# Reshaping a nanobody against a DUF1798 family protein

The target, a DUF1798 family protein from Piscibacillus halophilus: MRLTEEIKNRDLEEMHHRYFYERKFDRKNYDDFNLMKQEATPVFEKIEKWEEEANTHVHKLPIFPNQIKNTKDNIEIMILHSYFNDVRKKRFVELYQSVQYNLNLILDQ

The starting nanobody: EVQLVESGGGLVQAGGSLRLSCVASGILRNSNLLAWYRQPPGNERDWVATIFYGHTFYADSVKGRFTVSRDNAKNTLYLQMNSLEPEDTATYYCWDSDRDIWGQGTLVTVSS

The predicted pose of the binder on its target:
């Protein structure tokens, strides 16, 4: 699945870089929310499309449907945490590793 | 033309609850980021809560007391306000980020 590879190799790495090396967005700042919305919306749309494709082929995949849902939810949460840096480093890394593990299960098919 | 109309404001005693509604004349379900702001008398407009793809964000002053939600079938954004305090007194506005439009506001007055 091409979207799985794009999410793992591009979007996930951008979230990781943003969390550790870029400025923290302020939830009180109208401009920061608008910028986050503009940058994140295409990724949210990609993840929705990814979820649809993964569910369509779930019987051929080494994962259960709830793992697809959990992975989608975790990616969305990671996007938001990467902008606002509002979660401890240990938790962000745990989410990153969980998502990466599930995406690799799909790609190893 | 999309217009936003807030309702549900009024006078309430401290500790009380109100539910604000923001109804759009068009389709809100295409709008990915919606928010509530408030303007206390004589002060600047302050951020209250945001909803983006079902993820919610709250100002520290309202966290745990207020809940933002949306009902796409009714084209409505809600703000459930519990444990109201006099400092919550303000005109409350809804905002649609994608269309950059505001409602005209609904007044909430919290008495001691």
């Amino acid at each position: 699945m091409r979207l799985t590879e794009e999410i793992k190799n591009r979007d996930l790495e951008e979230m990781h870089h943003r969390y550790f090396y870029e400025r923290k967005f302020d939830r009180k700042n109208y401009d920061d929310f608008n910028l986050m919305k503009q940058e994140a919306t295409p990724v949210f749309e990609k993840i929705e499309k990814w979820e649809e494709e993964a569910n369509t082929h779930v019987h051929k995949l080494p994962i259960f449907p709830n793992q697809i849902k959990n992975t989608k939810d975790n990616i969305e949460i990671m996007i938001l945490h990467s902008y606002f840096n509002d979660v401890r480093k240990k938790r962000f890394v745990e989410l990153y590793q969980s998502v990466q593990y599930n995406l690799n299960l799909i790609l190893d098919q | 033309e999309v217009q936003l109309v807030e309702s549900g404001g009024g006078l309430v005693q401290a500790g009380g609850s109100l539910r604000l509604s923001c109804v759009a004349s068009g389709i809100l379900r295409n709008s990915n980021l919606l928010a509530w702001y408030r303007q206390p008398p004589g002060n600047e407009r302050d951020w209250v809560a945001t909803i983006f793809y079902g993820h919610t964000f709250y100002a520290d002053s309202v966290k745990g007391r207020f809940t933002v939600s949306r009902d796409n079938a009714k084209n409505t954004l809600y703000l459930q306000m519990n444990s109201l305090e006099p400092e919550d007194t303000a005109t409350y506005y809804c905002w649609d980020s994608d269309r950059d439009i505001w409602g005209q506001g609904t007044l909430v007055t919290v008495s001691s």

The site was mostly helical. It combined a hydrophobic patch (target F33, M36, A40, F44, L80 and F84) with charged residues such as R27, K37 and E76. The nanobody met it with all three CDR loops and framework residues, including W47 and D60. Numbering is sequential along each chain rather than by an antibody scheme.

Every structure and outcome here reflects a computer model's picture of the interface, not an experiment. A script chose the substitutions, and each candidate was built from and compared with the template, the best design so far.

## 1. L33E + F52N

Binder L33, in CDR1, packed on target K37. Binder F52, in CDR2, lay against target M36, K37, A40, F44 and L80.

With L33E + F52N, predicted affinity fell steeply, and no reliable pose emerged. Glutamate might have paired with the lysine, but trading two hydrophobic side chains for polar ones probably cost too much nonpolar contact.

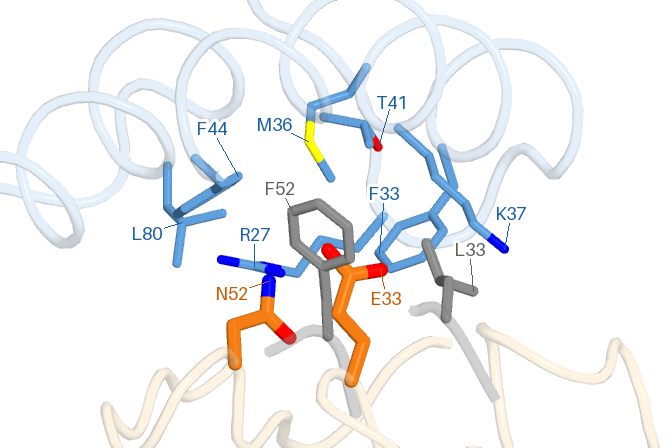
F52N and L33E near target M36, K37, F44 and L80, with old side chains gray, new ones orange and target residues blue. Dashes in these pictures mark polar contacts in a single prediction; the discussion ignores those that don't recur across predictions.

## 2. N32Y + F52L

Binder N32, in CDR1, only grazed target T41, while binder F52 covered the patch from M36 to L80.

N32Y + F52L was far inferior by the score and could not be placed with confidence. Leucine is hydrophobic but lacks a ring's reach and flat face, which may have mattered, though the bulky new tyrosine could share the blame.

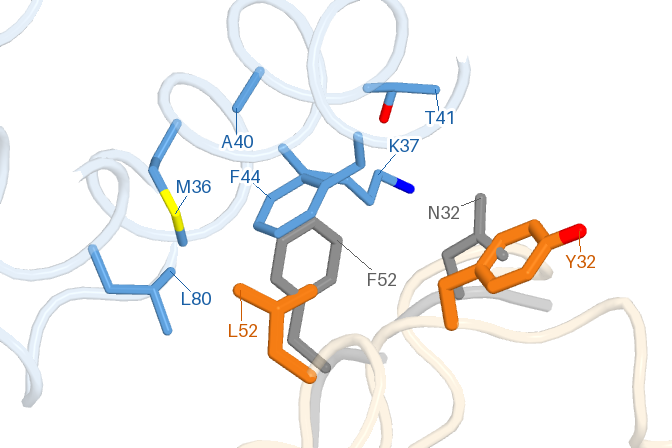
F52L and N32Y beside target M36, K37, T41, F44 and L80.

## 3. L33R + Y53R

This candidate put arginine at binder L33, which touched target K37, and at CDR2's Y53, which rested on target F44.

Predicted affinity dropped sharply, leaving no dependable pose. Plausibly, one arginine brought positive charge too near K37 while the other gave up ring-to-ring packing.

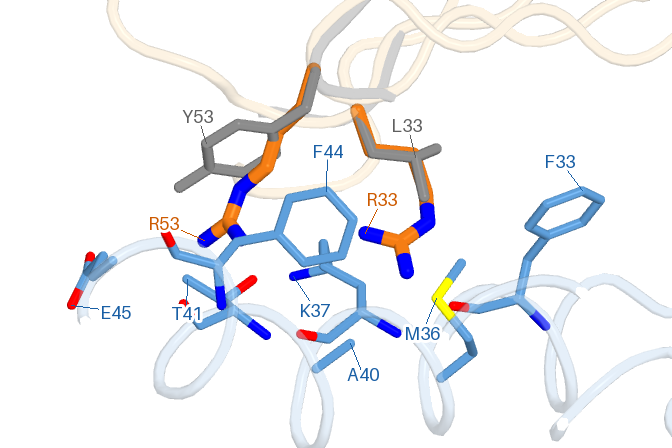
L33R and Y53R, laid onto the earlier design's pose, near target K37, F44 and E45.

## 4. R29F + F52Y

Binder R29, in CDR1, had no steady contact with the target. Binder F52 sat among target M36, K37, A40, F44 and L80.

R29F + F52Y was superior by the score and became the template. Binder Y52 kept most of the packing and hydrogen-bonded to both the side chain and backbone of target T41. Binder F29 made no steady contact, and CDR3's S97 lost its hydrogen bond to target N34. A ring with a hydroxyl suits a hydrophobic patch with a polar edge, so Y52 was the likelier contributor, though it was not tested alone.

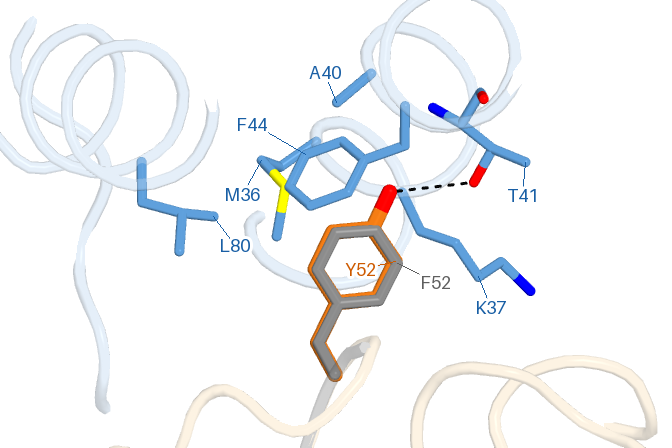
F52Y among target M36, K37, A40, T41, F44 and L80.

## 5. N32Y + W95N

In the new template, binder N32 packed on target K37 and hydrogen-bonded to T41. Binder W95, in CDR3, lay against target Y30.

N32Y + W95N brought a large fall in predicted affinity. Binder Y32 packed on target T41 and hydrogen-bonded to E45, but N95 hardly reached target Y30. Binder Y37 picked up contact with Y30, while binder H55 lost target F44. The new contacts apparently could not replace the tryptophan's broad face and N32's original interactions.

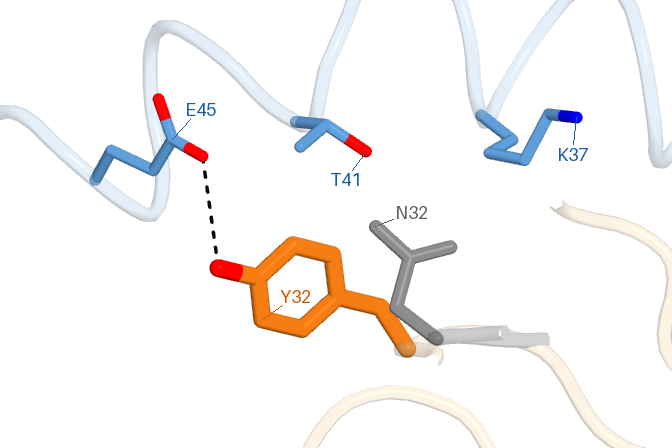
N32Y with target K37, T41 and E45.

## 6. L33I + S97T

Binder L33 now touched target F33 as well as K37. Binder S97 packed against K37 and hydrogen-bonded to it.

By the score, L33I + S97T was much inferior, with no trustworthy pose. Both substitutions look mild, but each adds a branch next to the backbone, which may have crowded the loops around target K37.

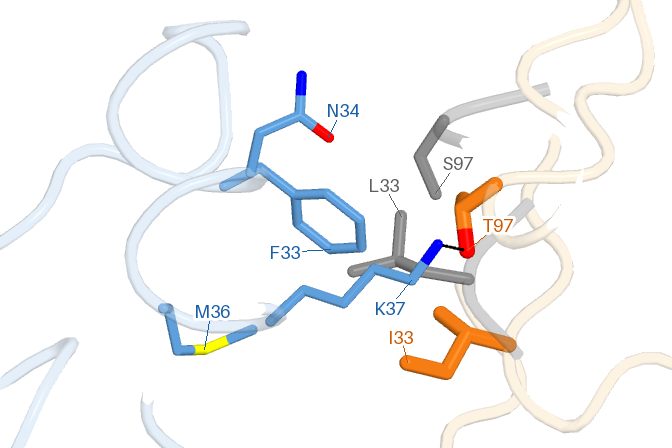
L33I and S97T near target F33, N34, M36 and K37.

## 7. H55Y + F57I

Both positions lay in CDR2. Binder H55 packed on target F44, E76 and L80 and hydrogen-bonded to E76. Binder F57 covered target F33, L80 and F84.

Predicted affinity fell a long way with H55Y + F57I, and the binder's position became uncertain. Tyrosine may have been too long to preserve the E76 bond, and isoleucine too small to span the target's phenylalanines.

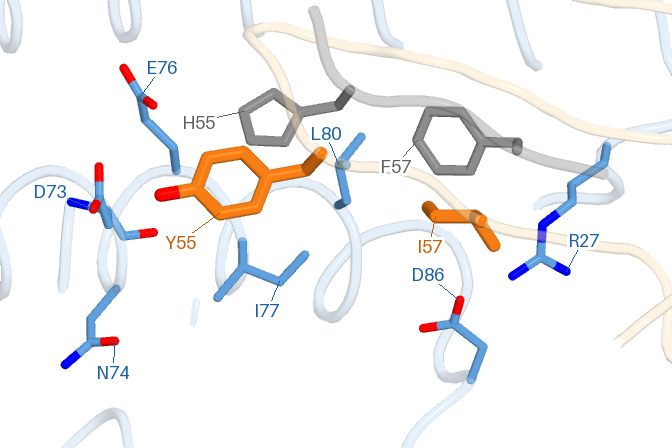
H55Y and F57I near target R27, E76, I77 and L80.

## 8. N32D + Y53L

Binder N32 contacted target K37 and hydrogen-bonded to T41, while binder Y53 packed on T41 and F44.

N32D + Y53L proved far inferior by the score and yielded no convincing pose. Aspartate keeps asparagine's shape but cannot donate a side-chain hydrogen bond, and leucine offers F44 no ring. Either loss might have been responsible.

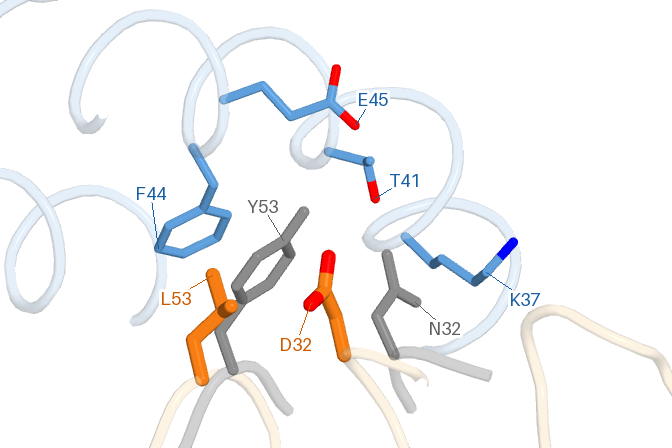
Y53L and N32D beside target K37, T41, F44 and E45.

## 9. Y53D + D100G

Binder Y53 rested on target T41 and F44. Binder D100, in CDR3, by now only brushed target Y30.

With Y53D + D100G, predicted affinity fell heavily and no clear pose remained. Aspartate probably suited neither the nonpolar F44 nor the nearby acidic E45, and glycine may also have loosened CDR3.

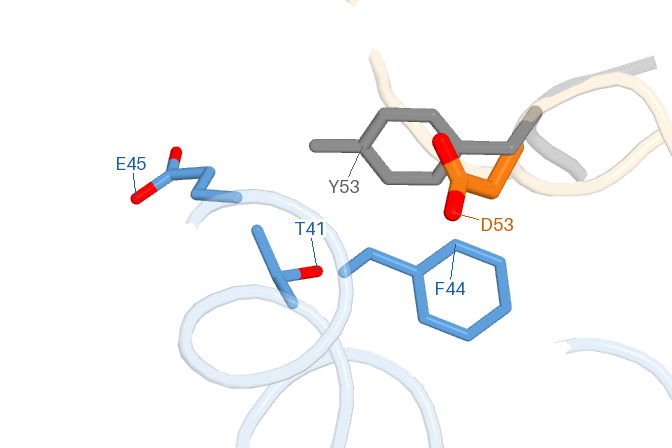
Y53D, laid onto the earlier design's pose, near target T41, F44 and E45.

## 10. Y52H + D100G

Here D100G, at that marginal contact with target Y30, accompanied Y52H. Binder Y52 packed on target M36, K37, F44 and L80 and hydrogen-bonded to T41.

The pair was inferior by a wide margin in the score, without a reliable pose. Histidine's smaller, more polar ring may have filled the patch poorly. However, D100G appeared in both this candidate and the previous one, so it could not be cleared.

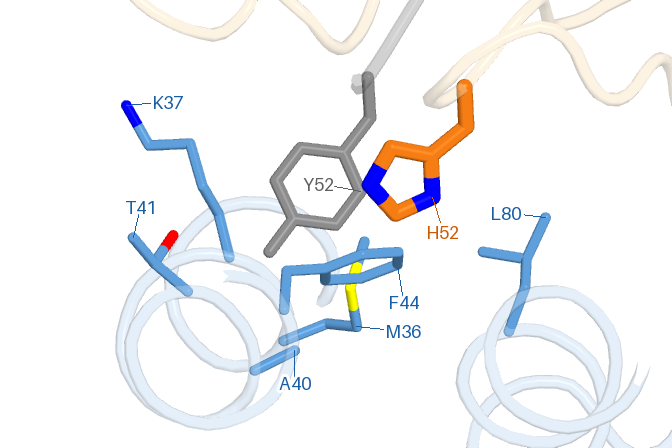
Y52H among target M36, K37, A40, T41, F44 and L80.

## 11. G54K + F57W

Binder G54, in CDR2, made no steady target contact. Binder F57 packed on target F33, L80 and F84.

Predicted affinity rose with G54K + F57W, and this candidate became the template. Binder W57 kept those partners and also reached target R27, to which binder Y58 gained a backbone hydrogen bond. Binder K54 formed a salt bridge with target D73, although it sat close to the like charges of K69 and K72. The wider ring, the new ion pair or both could explain the gain.

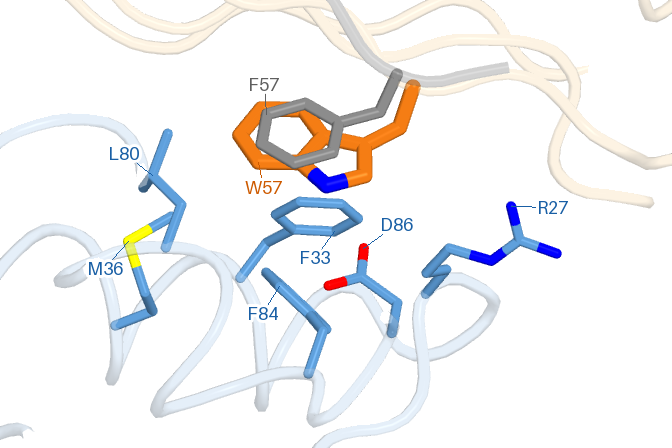
F57W with target R27, F33, L80 and F84.

## 12. Y52G + K54I

Binder Y52 covered the hydrophobic patch and hydrogen-bonded to target T41. Binder K54 paired with target D73.

Y52G + K54I was greatly inferior by the score. The nanobody adopted a different pose, with I54 against target N9 and R10 and G52 just grazing E13. Removing both the ring and the salt bridge probably left too little to hold CDR2 at its original site.

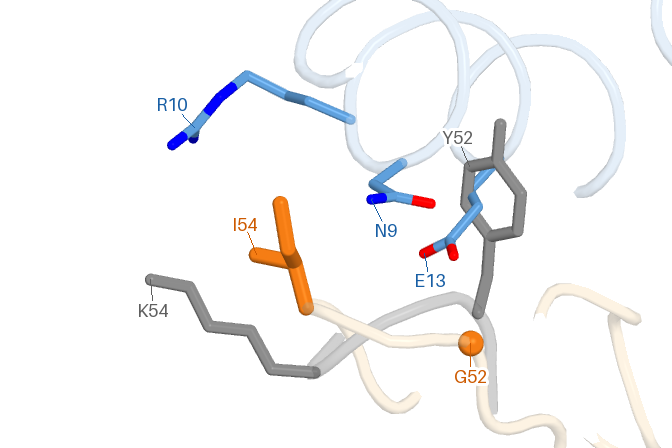
Y52G and K54I, with the old binder laid onto the new pose, near target N9, R10 and E13.

## 13. T50Y + W57V

In CDR2, binder T50 touched target F33, and binder W57 spread across R27, F33, L80 and F84.

Predicted affinity plunged for T50Y + W57V, which had no confident placement. Valine likely left much of that surface uncovered, while tyrosine may have been too bulky for the threonine's spot.

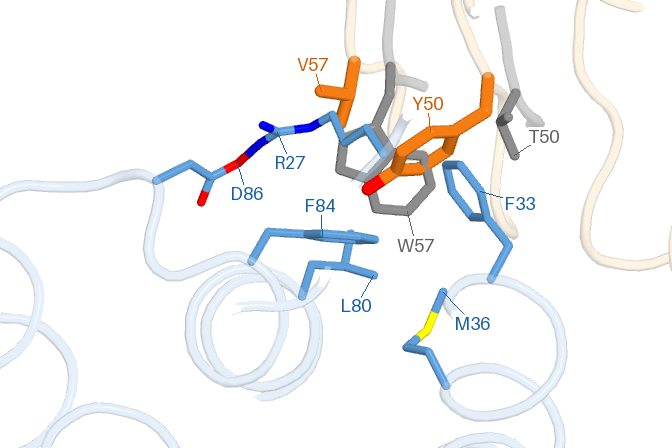
W57V and T50Y near target R27, F33, L80 and F84.

## 14. T50S + Y53W

Binder T50 packed on target F33, and binder Y53 on target F44.

The score put T50S + Y53W far below the template. Yet binder S50 still touched F33, and W53 reached target E45 and E48 as well as F44. Elsewhere, binder Y58 lost its bond to target R27, and framework W102 lost contact with target Y30. The nanobody may have shifted, but the local contacts did not explain so large a drop.

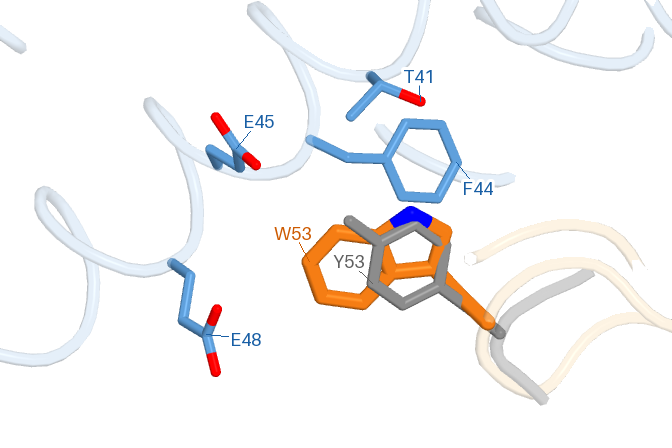
Y53W beside target T41, F44, E45 and E48.

## 15. L33W + K54D

Binder L33 nestled against target F33 and K37. Binder K54 bridged to target D73, near K69 and K72.

L33W + K54D lowered predicted affinity drastically and left the pose unresolved. Aspartate might have attracted the target's lysines, but it gave up the salt bridge and could have repelled D73. Tryptophan may also have overfilled the leucine's space.

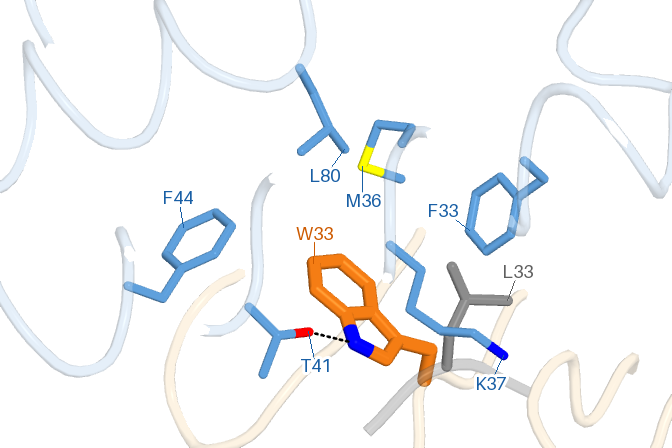
L33W near target F33, M36, K37 and F44.

## 16. Y53K + W57F

Binder Y53 lay on target F44, and binder W57 on R27, F33, L80 and F84.

Y53K + W57F came out far inferior by the score, with no credible pose. Phenylalanine at binder position 57 had supported a pose in earlier templates, so suspicion fell mainly on Y53K, which exchanged a ring for a flexible charge beside the new K54.

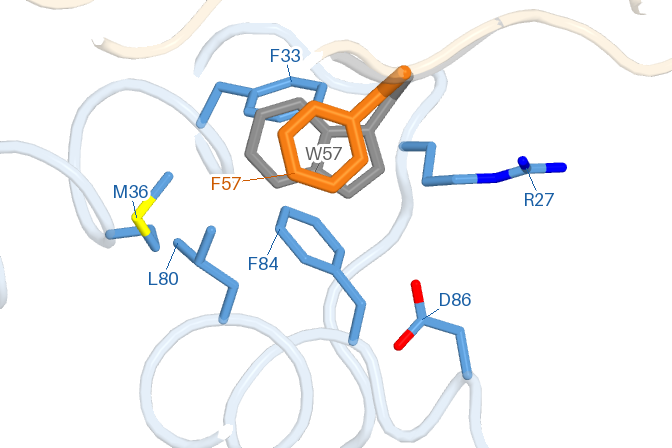
W57F, laid onto the earlier design's pose, near target R27, F33, L80 and F84.

## 17. W57D + Y58D

Binder W57 packed on target R27 and the hydrophobic patch, while its CDR2 neighbor Y58 made a backbone hydrogen bond to R27.

Predicted affinity fell sharply with W57D + Y58D. Binder D57 formed a salt bridge with target R27, but binder D60 lost its own, and D58 had no steady contact. Binder H55 gained packing on target E76. In effect, the salt bridge merely changed hands, apparently at the expense of the tryptophan's packing.

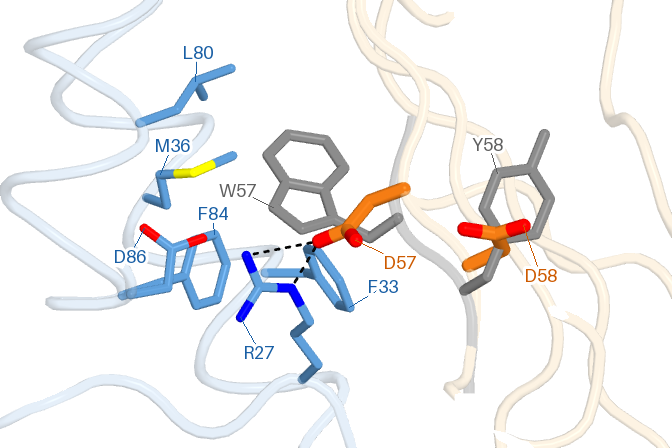
W57D and Y58D near target R27, F33, L80 and F84.

## The best design and what this target wants

The best design was candidate 11, carrying R29F + F52Y + G54K + F57W: EVQLVESGGGLVQAGGSLRLSCVASGILFNSNLLAWYRQPPGNERDWVATIYYKHTWYADSVKGRFTVSRDNAKNTLYLQMNSLEPEDTATYYCWDSDRDIWGQGTLVTVSS

It was far superior to the start by the score, although its predicted interface was only moderately confident.

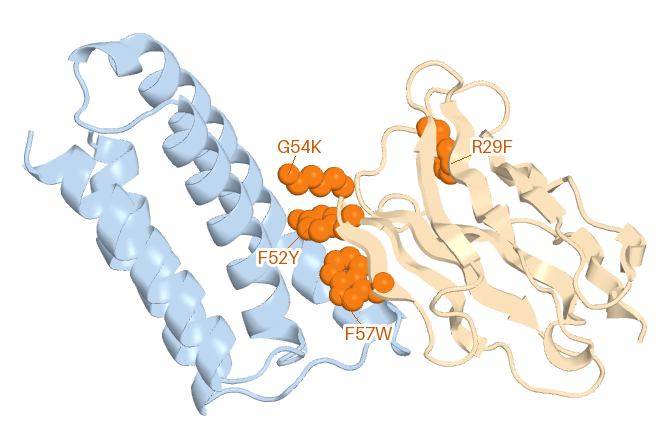
The final complex, with the target pale blue, the binder pale orange and side chains that differ from the start as orange spheres.

Substitutions always came in pairs, so preferences at single positions are inferences. The predictions favor an aromatic CDR2: tyrosine at binder position 52 to cover the hydrophobic patch and hydrogen-bond to target T41, tyrosine at 53 against F44, and tryptophan at 57 across R27, F33, L80 and F84. Around these rings, they favor binder K54 facing target D73 and binder H55 facing E76.

The best model also kept binder N32, L33, S97 and D98 around target K37, binder W47 and T50 on target F33, binder D60 paired with target R27, and binder W95 on target Y30.

The predictions argue against small or charged replacements for the rings at binder positions 52, 53 and 57. Extra bulk was no sure remedy, since every candidate that replaced binder L33 or Y53 fared far worse, even with tryptophan. They favor keeping the aromatic packing intact and adding polar contacts at its edges.